# Binding the strand face of acylphosphatase with a helical minibinder

A tryptophan lies on the strand face of acylphosphatase, our target, among valines, threonines and several arginines. We follow a 71-residue minibinder that lays two helices against this surface.

Target sequence: MTHPDHDAPYNGAPHPAGQAPAGQAAVRLTAWVHGHVQGVGFRWATRSTALSLGLVGFASNYPDGRVLVVAEGPADSTRALAAWLRGGSTPGRVDTVVDAVGRPRGGYHDFEIR

Starting binder: MSEAKKVELRAKLRAAFNAWTERLYSDDSLSDREFDTRFFRAMSKYERVYVAIDDAAADSDTDFEKYFNFD

Predicted starting complex, target first:
Amino acid sequence: MTHPDHDAPYNGAPHPAGQAPAGQAAVRLTAWVHGHVQGVGFRWATRSTALSLGLVGFASNYPDGRVLVVAEGPADSTRALAAWLRGGSTPGRVDTVVDAVGRPRGGYHDFEIR
Amino acid sequence: MSEAKKVELRAKLRAAFNAWTERLYSDDSLSDREFDTRFFRAMSKYERVYVAIDDAAADSDTDFEKYFNFD
């Protein structure tokens, strides 16, 4: 289920996202983000950051207050996004990030707010 | 539970989750919806167990490895 984050304006332009550079394998980062992260523009900031790193996927609010972040693209970019989620200038307050990195599934062409 | 034991358990949890996801990826019969349902359910369990390890008291003797399955 996808819920747009109406707290922040759309400010990211699509990049040629989801394409790994030649010779670099794409990975999937999946993260549960816990804290004061809903209703504060967090998913929009995550989208902006992910697109600037060349990543595709989505960020989704869950009814229990967590945000699910799925991002696919170059391994270095996913590491940078994971670091940003933990200690970057995120909106709100991130208390805990639990993530895993693995093979990409594919099928993403933008970074969505869901 | 000591911090060293927590580090060990989190590493084992991650390894078990990764092994499970490799089996999920190898199942070519899954629709995208079925793959996503299973993956995100397992990721939620992974997160719950991870947080439980982090939150374990210094004197806890909980056997967390009982929960390192994702089927």

All structures and binding effects described here are computed predictions, and none has been measured.

The tryptophan is target W32. In the starting model, the binder's second helix runs across the strands, placing M43 and E47 against it, while the first helix reaches the target loop R103 to R105. Each design is built on the best sequence so far, called the parent, and compared with it.

## Design 1: D55N

The thing to know about D55N is that it leaves the predicted interaction about the same. Binder position 55, in the second helix, makes no lasting contact with the target as either aspartate or asparagine. Removing the charge seems to matter little here, and the parent stays.

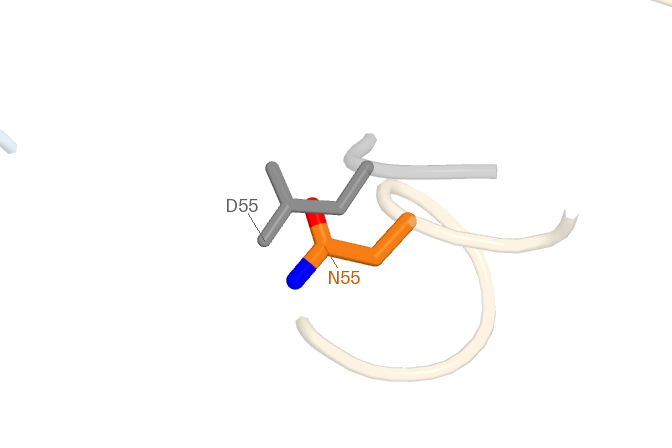
D55N is shown with no target residue near enough to draw; in the close-ups, old side chains are gray, new ones orange and target residues blue. Each close-up shows one of several predicted models, with close polar atoms joined by dashes; the text goes by what most predictions agree on, which may be fewer bonds.

## Design 2: Y25Q

The sequence containing Y25Q is predicted to bind far more loosely. In the parent, Y25 of the first helix lies against target R103, P104 and R105 and hydrogen bonds to the R103 backbone. The variant cannot be placed reliably, so its contacts are unknown. Glutamine can form hydrogen bonds, but it probably cannot replace the broad ring that covers this loop. We keep Y25.

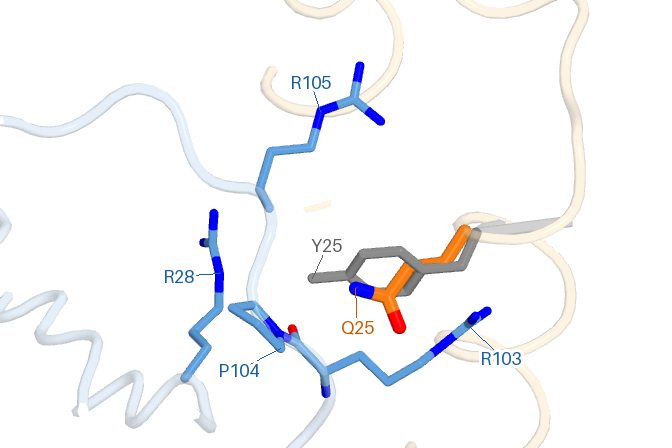
Y25Q is laid onto the parent's pose beside target R28, R103, P104 and R105.

## Design 3: S44D/D55N

I'd call S44D/D55N neutral for predicted binding. Binder S44, in the second helix, only grazes target W32 and R66, whereas D44 forms a salt bridge with R66. Position 55 still has no stable contact. Binder R48 also comes close to target R66, and repulsion between these positive charges may offset the new attraction. The parent is unchanged.

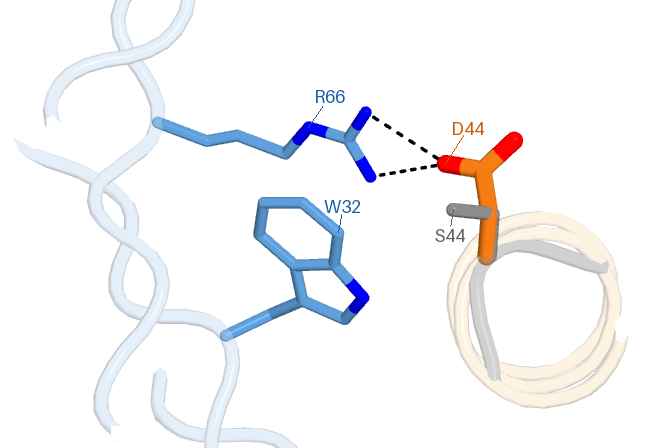
S44D is shown with target W32 and R66, with the parent laid onto the new pose.

## Design 4: L30G

The thing to know about L30G is that it weakens the modelled interaction. L30 sits in the loop between the binder's helices and only brushes target R105, and the variant has no dependable pose. So light a contact hardly explains the loss. Glycine may loosen the connection that holds the helices in position. L30 stays.

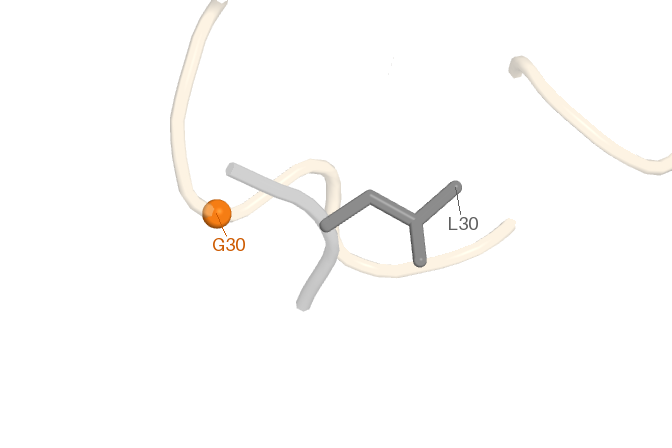
L30G is shown with no target residue close enough to draw.

## Design 5: F35M/F40V

The sequence containing F35M/F40V is expected to bind much more loosely. Both positions are in the binder's second helix, where F35 rests against target R105 and F40 covers the hydrophobic patch of target F58, L68 and V70. No trustworthy pose emerges for the variant. Flexible methionine and short valine plausibly cover these surfaces less well than aromatic rings, though we cannot divide the blame between them. Both phenylalanines stay.

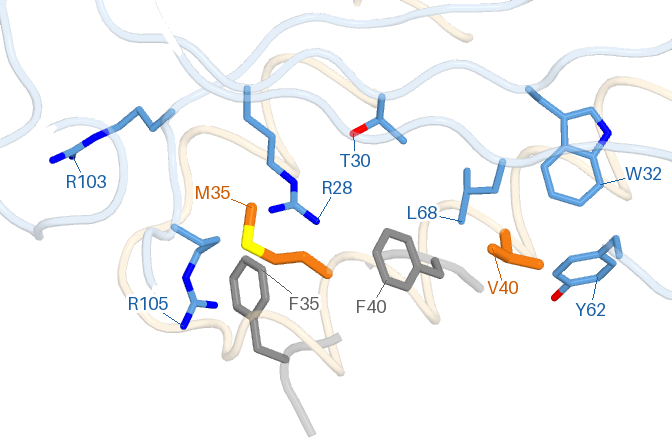
F35M/F40V is shown with target R28, T30, W32, Y62, L68, R103 and R105.

## Design 6: S26D/S44D

I'd call S26D/S44D a big winner for predicted binding. Binder S26, in the first helix, has no lasting target contact, but D26 forms a salt bridge with target R103. Binder D44 again replaces a glancing contact with a salt bridge to target R66.

Acidic side chains are natural partners for these arginines. Since S44D brings no gain alongside D55N, S26D is the likelier source of the improvement, but it is never tested alone and the aspartates may work together. This design becomes the parent.

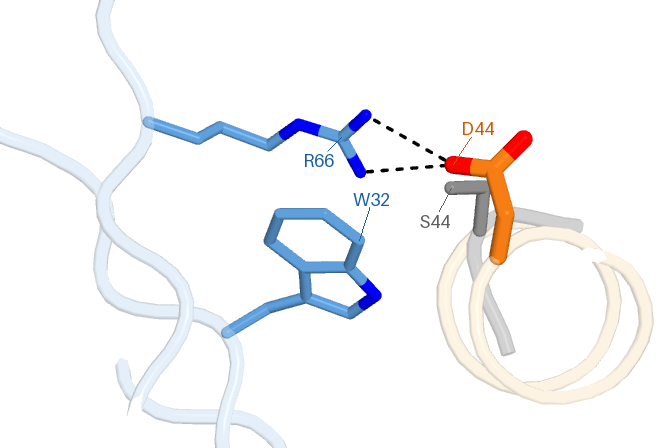
S44D is shown beside target W32 and R66.

## Design 7: E47A

The thing to know about E47A is that it strengthens the predicted interaction. In the parent, E47 of the second helix touches target W32, H34 and V98, hydrogen bonds to H34 and forms a salt bridge with R66. Alanine keeps only the packing against W32 and V98. Binder R14 also loses its salt bridge to target D99, and binder Y46 its contacts with target A100 and the D99 backbone.

These lost contacts do not explain a gain. Perhaps burying a carboxylate beside tryptophan and valine costs more in lost hydration than its polar bonds repay. E47A is carried forward.

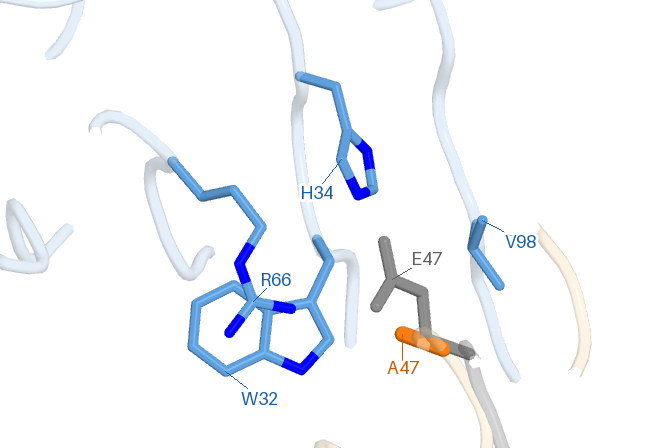
E47A is shown with target W32, H34, R66 and V98.

## Design 8: D32Q

The sequence containing D32Q binds far more loosely in the prediction. Binder D32, at the start of the second helix, forms a salt bridge with target R105, while glutamine merely skims R105 and G106. Binder Y25 also loses its packing against target P104 and R105. The charge pair therefore seems to help hold the target loop against the tyrosine. We keep D32.

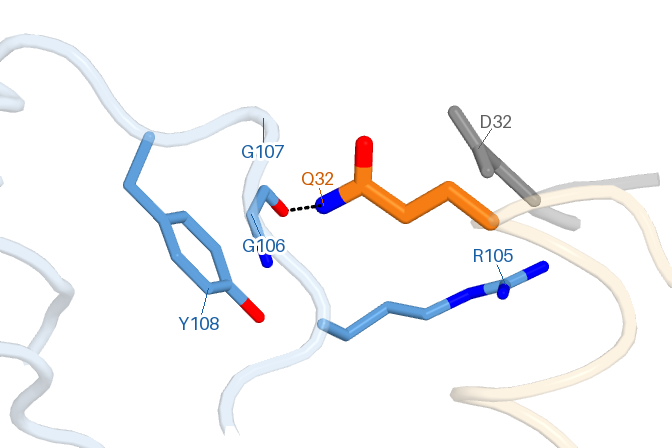
D32Q is shown with target R105, G106, G107 and Y108.

## Design 9: Y50A

I'd call Y50A a heavy loser for predicted binding. Binder Y50, in the second helix, leans on target V98, and the alanine variant cannot be positioned with confidence. A methyl group probably falls short of the valine that the ring reaches. Alanine thus suits position 47 but fails one helical turn away, and Y50 stays.

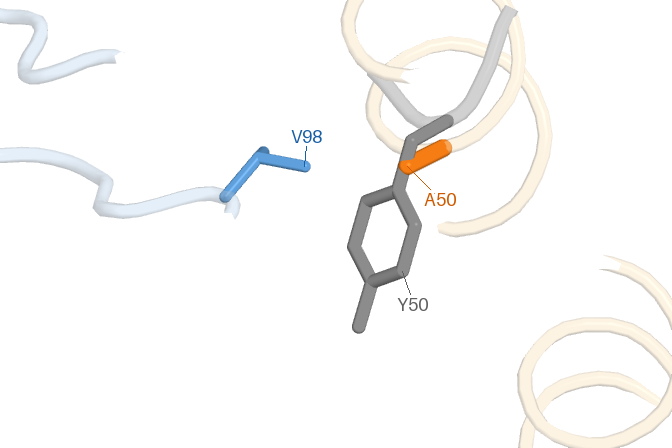
Y50A is shown beside target V98.

## Design 10: D26E/V51W

The thing to know about D26E/V51W is that it greatly weakens the computed interaction. In the binder's first helix, E26 loses the salt bridge that D26 makes with target R103, and Y25 slips off target P104. In the second, V51 only grazes target V98, whereas W51 spreads over target W32, H34, R66, T96 and V98 and hydrogen bonds to T96.

Added contact does not guarantee a better design. The longer acid may fit poorly, the bulky indole may shift the binder, or both. Neither substitution is kept.

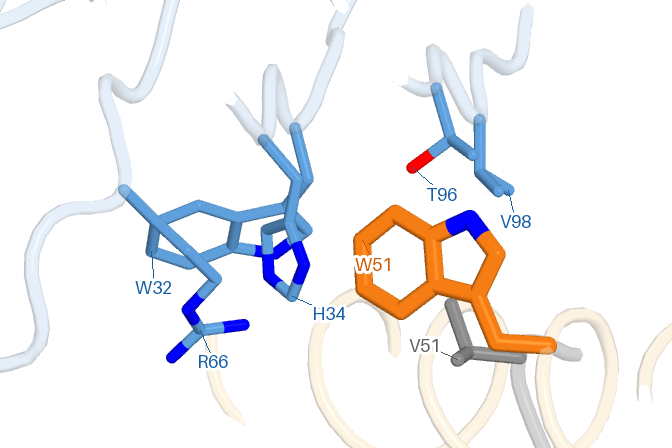
V51W is shown among target W32, H34, R66, T96 and V98.

## Design 11: T21S/D54Q

The sequence containing T21S/D54Q is predicted to bind more tightly. Binder position 21, in the first helix, has no stable target contact before or after. D54, in the second, has none either, but Q54 hydrogen bonds to target T96, and binder Y46 regains its bond to the target D99 backbone. Glutamine's longer reach is a plausible cause, although an indirect effect of S21 cannot be excluded. Both substitutions enter the parent.

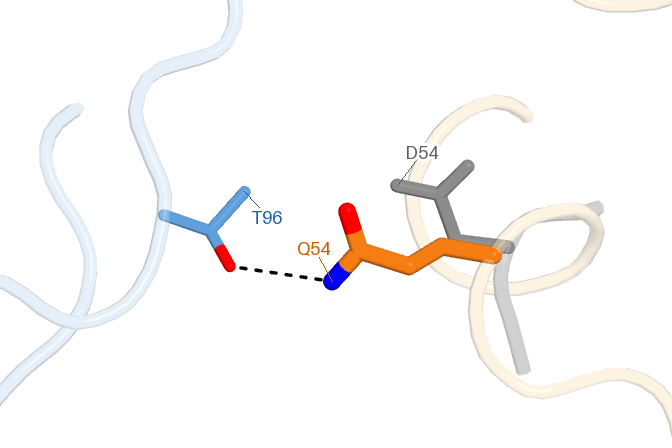
D54Q is shown beside target T96.

## Design 12: R48P/Y50F

I'd call R48P/Y50F a major loss for predicted binding. In the parent's second helix, R48 forms a salt bridge with target D64 while lying near the like-charged target R66, and Y50 covers target V98. The variant yields no reliable pose. Proline lacks the backbone hydrogen that a helix needs and may distort this one, while phenylalanine keeps the ring but drops the hydroxyl. Proline is the stronger suspect, but the pair does not separate them. The parent stays.

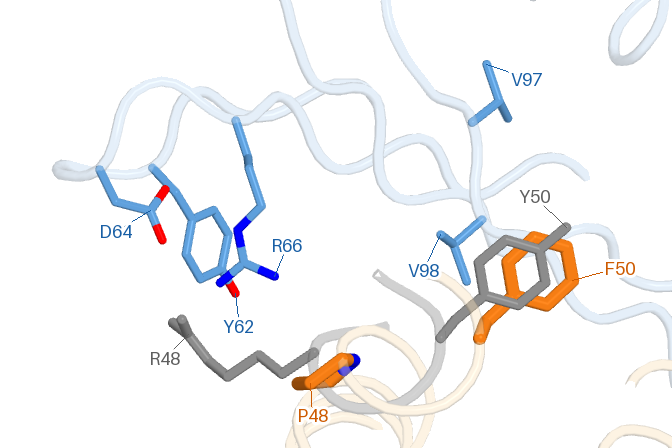
R48P/Y50F is shown with target Y62, D64, R66, V97 and V98.

## Design 13: A47K

The thing to know about A47K is that it sharply weakens the predicted interaction. Binder A47 fits against target W32 and V98, while the lysine variant's placement is uncertain. Lysine would presumably force a long, charged side chain into this space, close to the positive target R66. Alanine outperforms both glutamate and lysine, suggesting that the position disfavors bulk or charge of either sign. A47 stays.

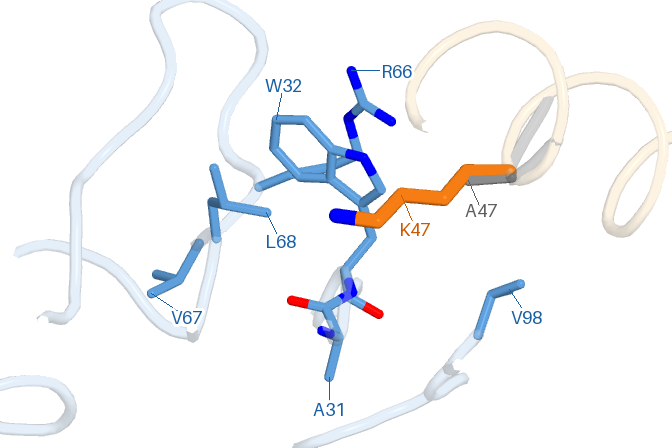
A47K is laid onto the parent's pose among target A31, W32, R66, V67, L68 and V98.

## Design 14: K66P

The sequence containing K66P is expected to bind more loosely. Binder position 66 lies in a loop near the chain's end and has no lasting target contact with either side chain.

The contacts change elsewhere. Binder Y25, D36 and F40 gain contacts with target G102, R28 and T30, respectively. Meanwhile, binder E22 and Y46 lose backbone hydrogen bonds with target R103 and D99, and binder F39 leaves target R28. This mixed exchange offers no clear explanation, and we keep K66.

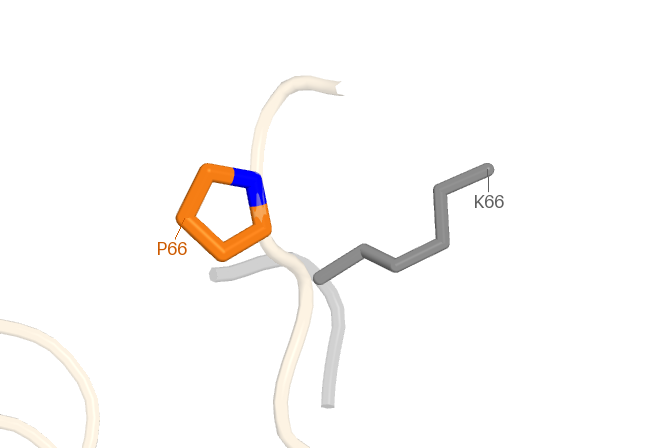
K66P is shown with no target residue within drawing distance.

## Design 15: S31M/A47P

I'd call S31M/A47P a loser by a wide margin for modelled binding. Binder S31, in the connecting loop, lightly touches target R105, and binder A47 sits against target W32 and V98. No convincing pose is found for the variant. Proline is compact and uncharged, but it probably disrupts the second helix where it crosses W32. Methionine may contribute too, and neither substitution is retained.

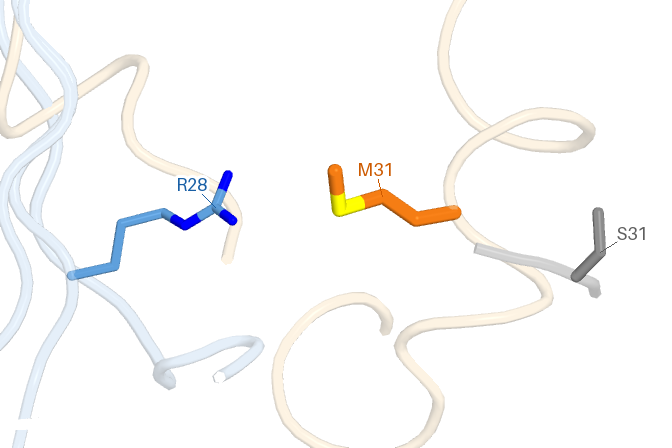
S31M is laid onto the parent's pose near target R28.

## Design 16: F40W/Y46R

The thing to know about F40W/Y46R is that it weakens the predicted interaction. In the binder's second helix, F40 contacts target L68 and V70, while W40 trades L68 for target F58. Binder R46 keeps the tyrosine's contact with target V98 and its bond to the D99 backbone, but no longer packs against D99.

Binder Y25 gains contacts with target G102 and R103, and binder D36 pairs with target R28. However, binder F17 leaves target A100, and binder E22 loses its hold on target R103. The substitutions may together reseat the first helix less favorably. The parent stays.

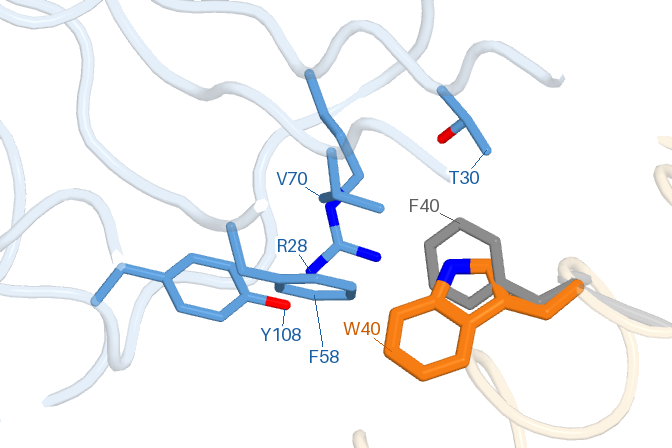
F40W is shown with target R28, T30, F58, V70 and Y108, with the parent laid onto the new pose.

## The resulting binder: T21S/S26D/S44D/E47A/D54Q

The best sequence is design 11, which is predicted to bind far better than the start.

Final binder: MSEAKKVELRAKLRAAFNAWSERLYDDDSLSDREFDTRFFRAMDKYARVYVAIQDAAADSDTDFEKYFNFD

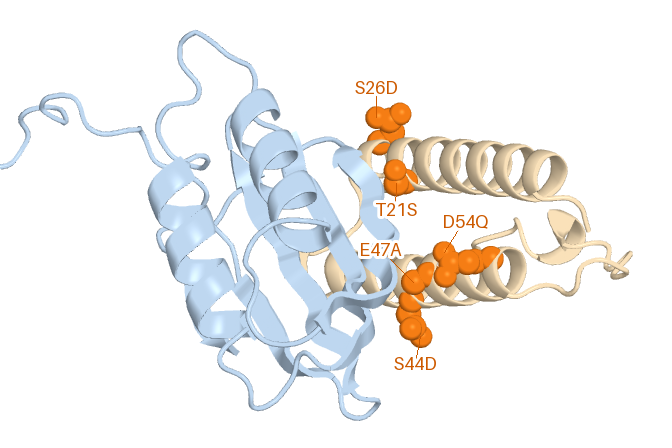
The whole final complex is shown with the target pale blue, the binder pale orange and the side chains that differ from the start as orange spheres.

## What this target wants

The predictions favor a largely nonpolar helix face across the target's strands. Binder F39, F40, M43, Y46 and Y50 supply the large side chains, with Y50 against target V98 the best supported by a single substitution. Binder position 47, facing target W32, does best with a small, helix-friendly alanine. At the target loop, the models favor aromatic cover from binder Y25, and probably F35.

Around this core, they favor acids facing the target's arginines: binder D32 for R105, and binder D26, alongside E22, for R103. Binder D44 pairs with target R66, though its own benefit is unproven, and binder Q54 offers target T96 a neutral hydrogen-bonding partner.

The predictions argue against shrinking the interface aromatics, neutralizing binder D32 or putting a long, charged side chain at position 47. Designs with proline in the second helix or the tail, or glycine at position 30, also fare worse. So do those with tryptophan at 40 or 51, although each of these carries a second substitution.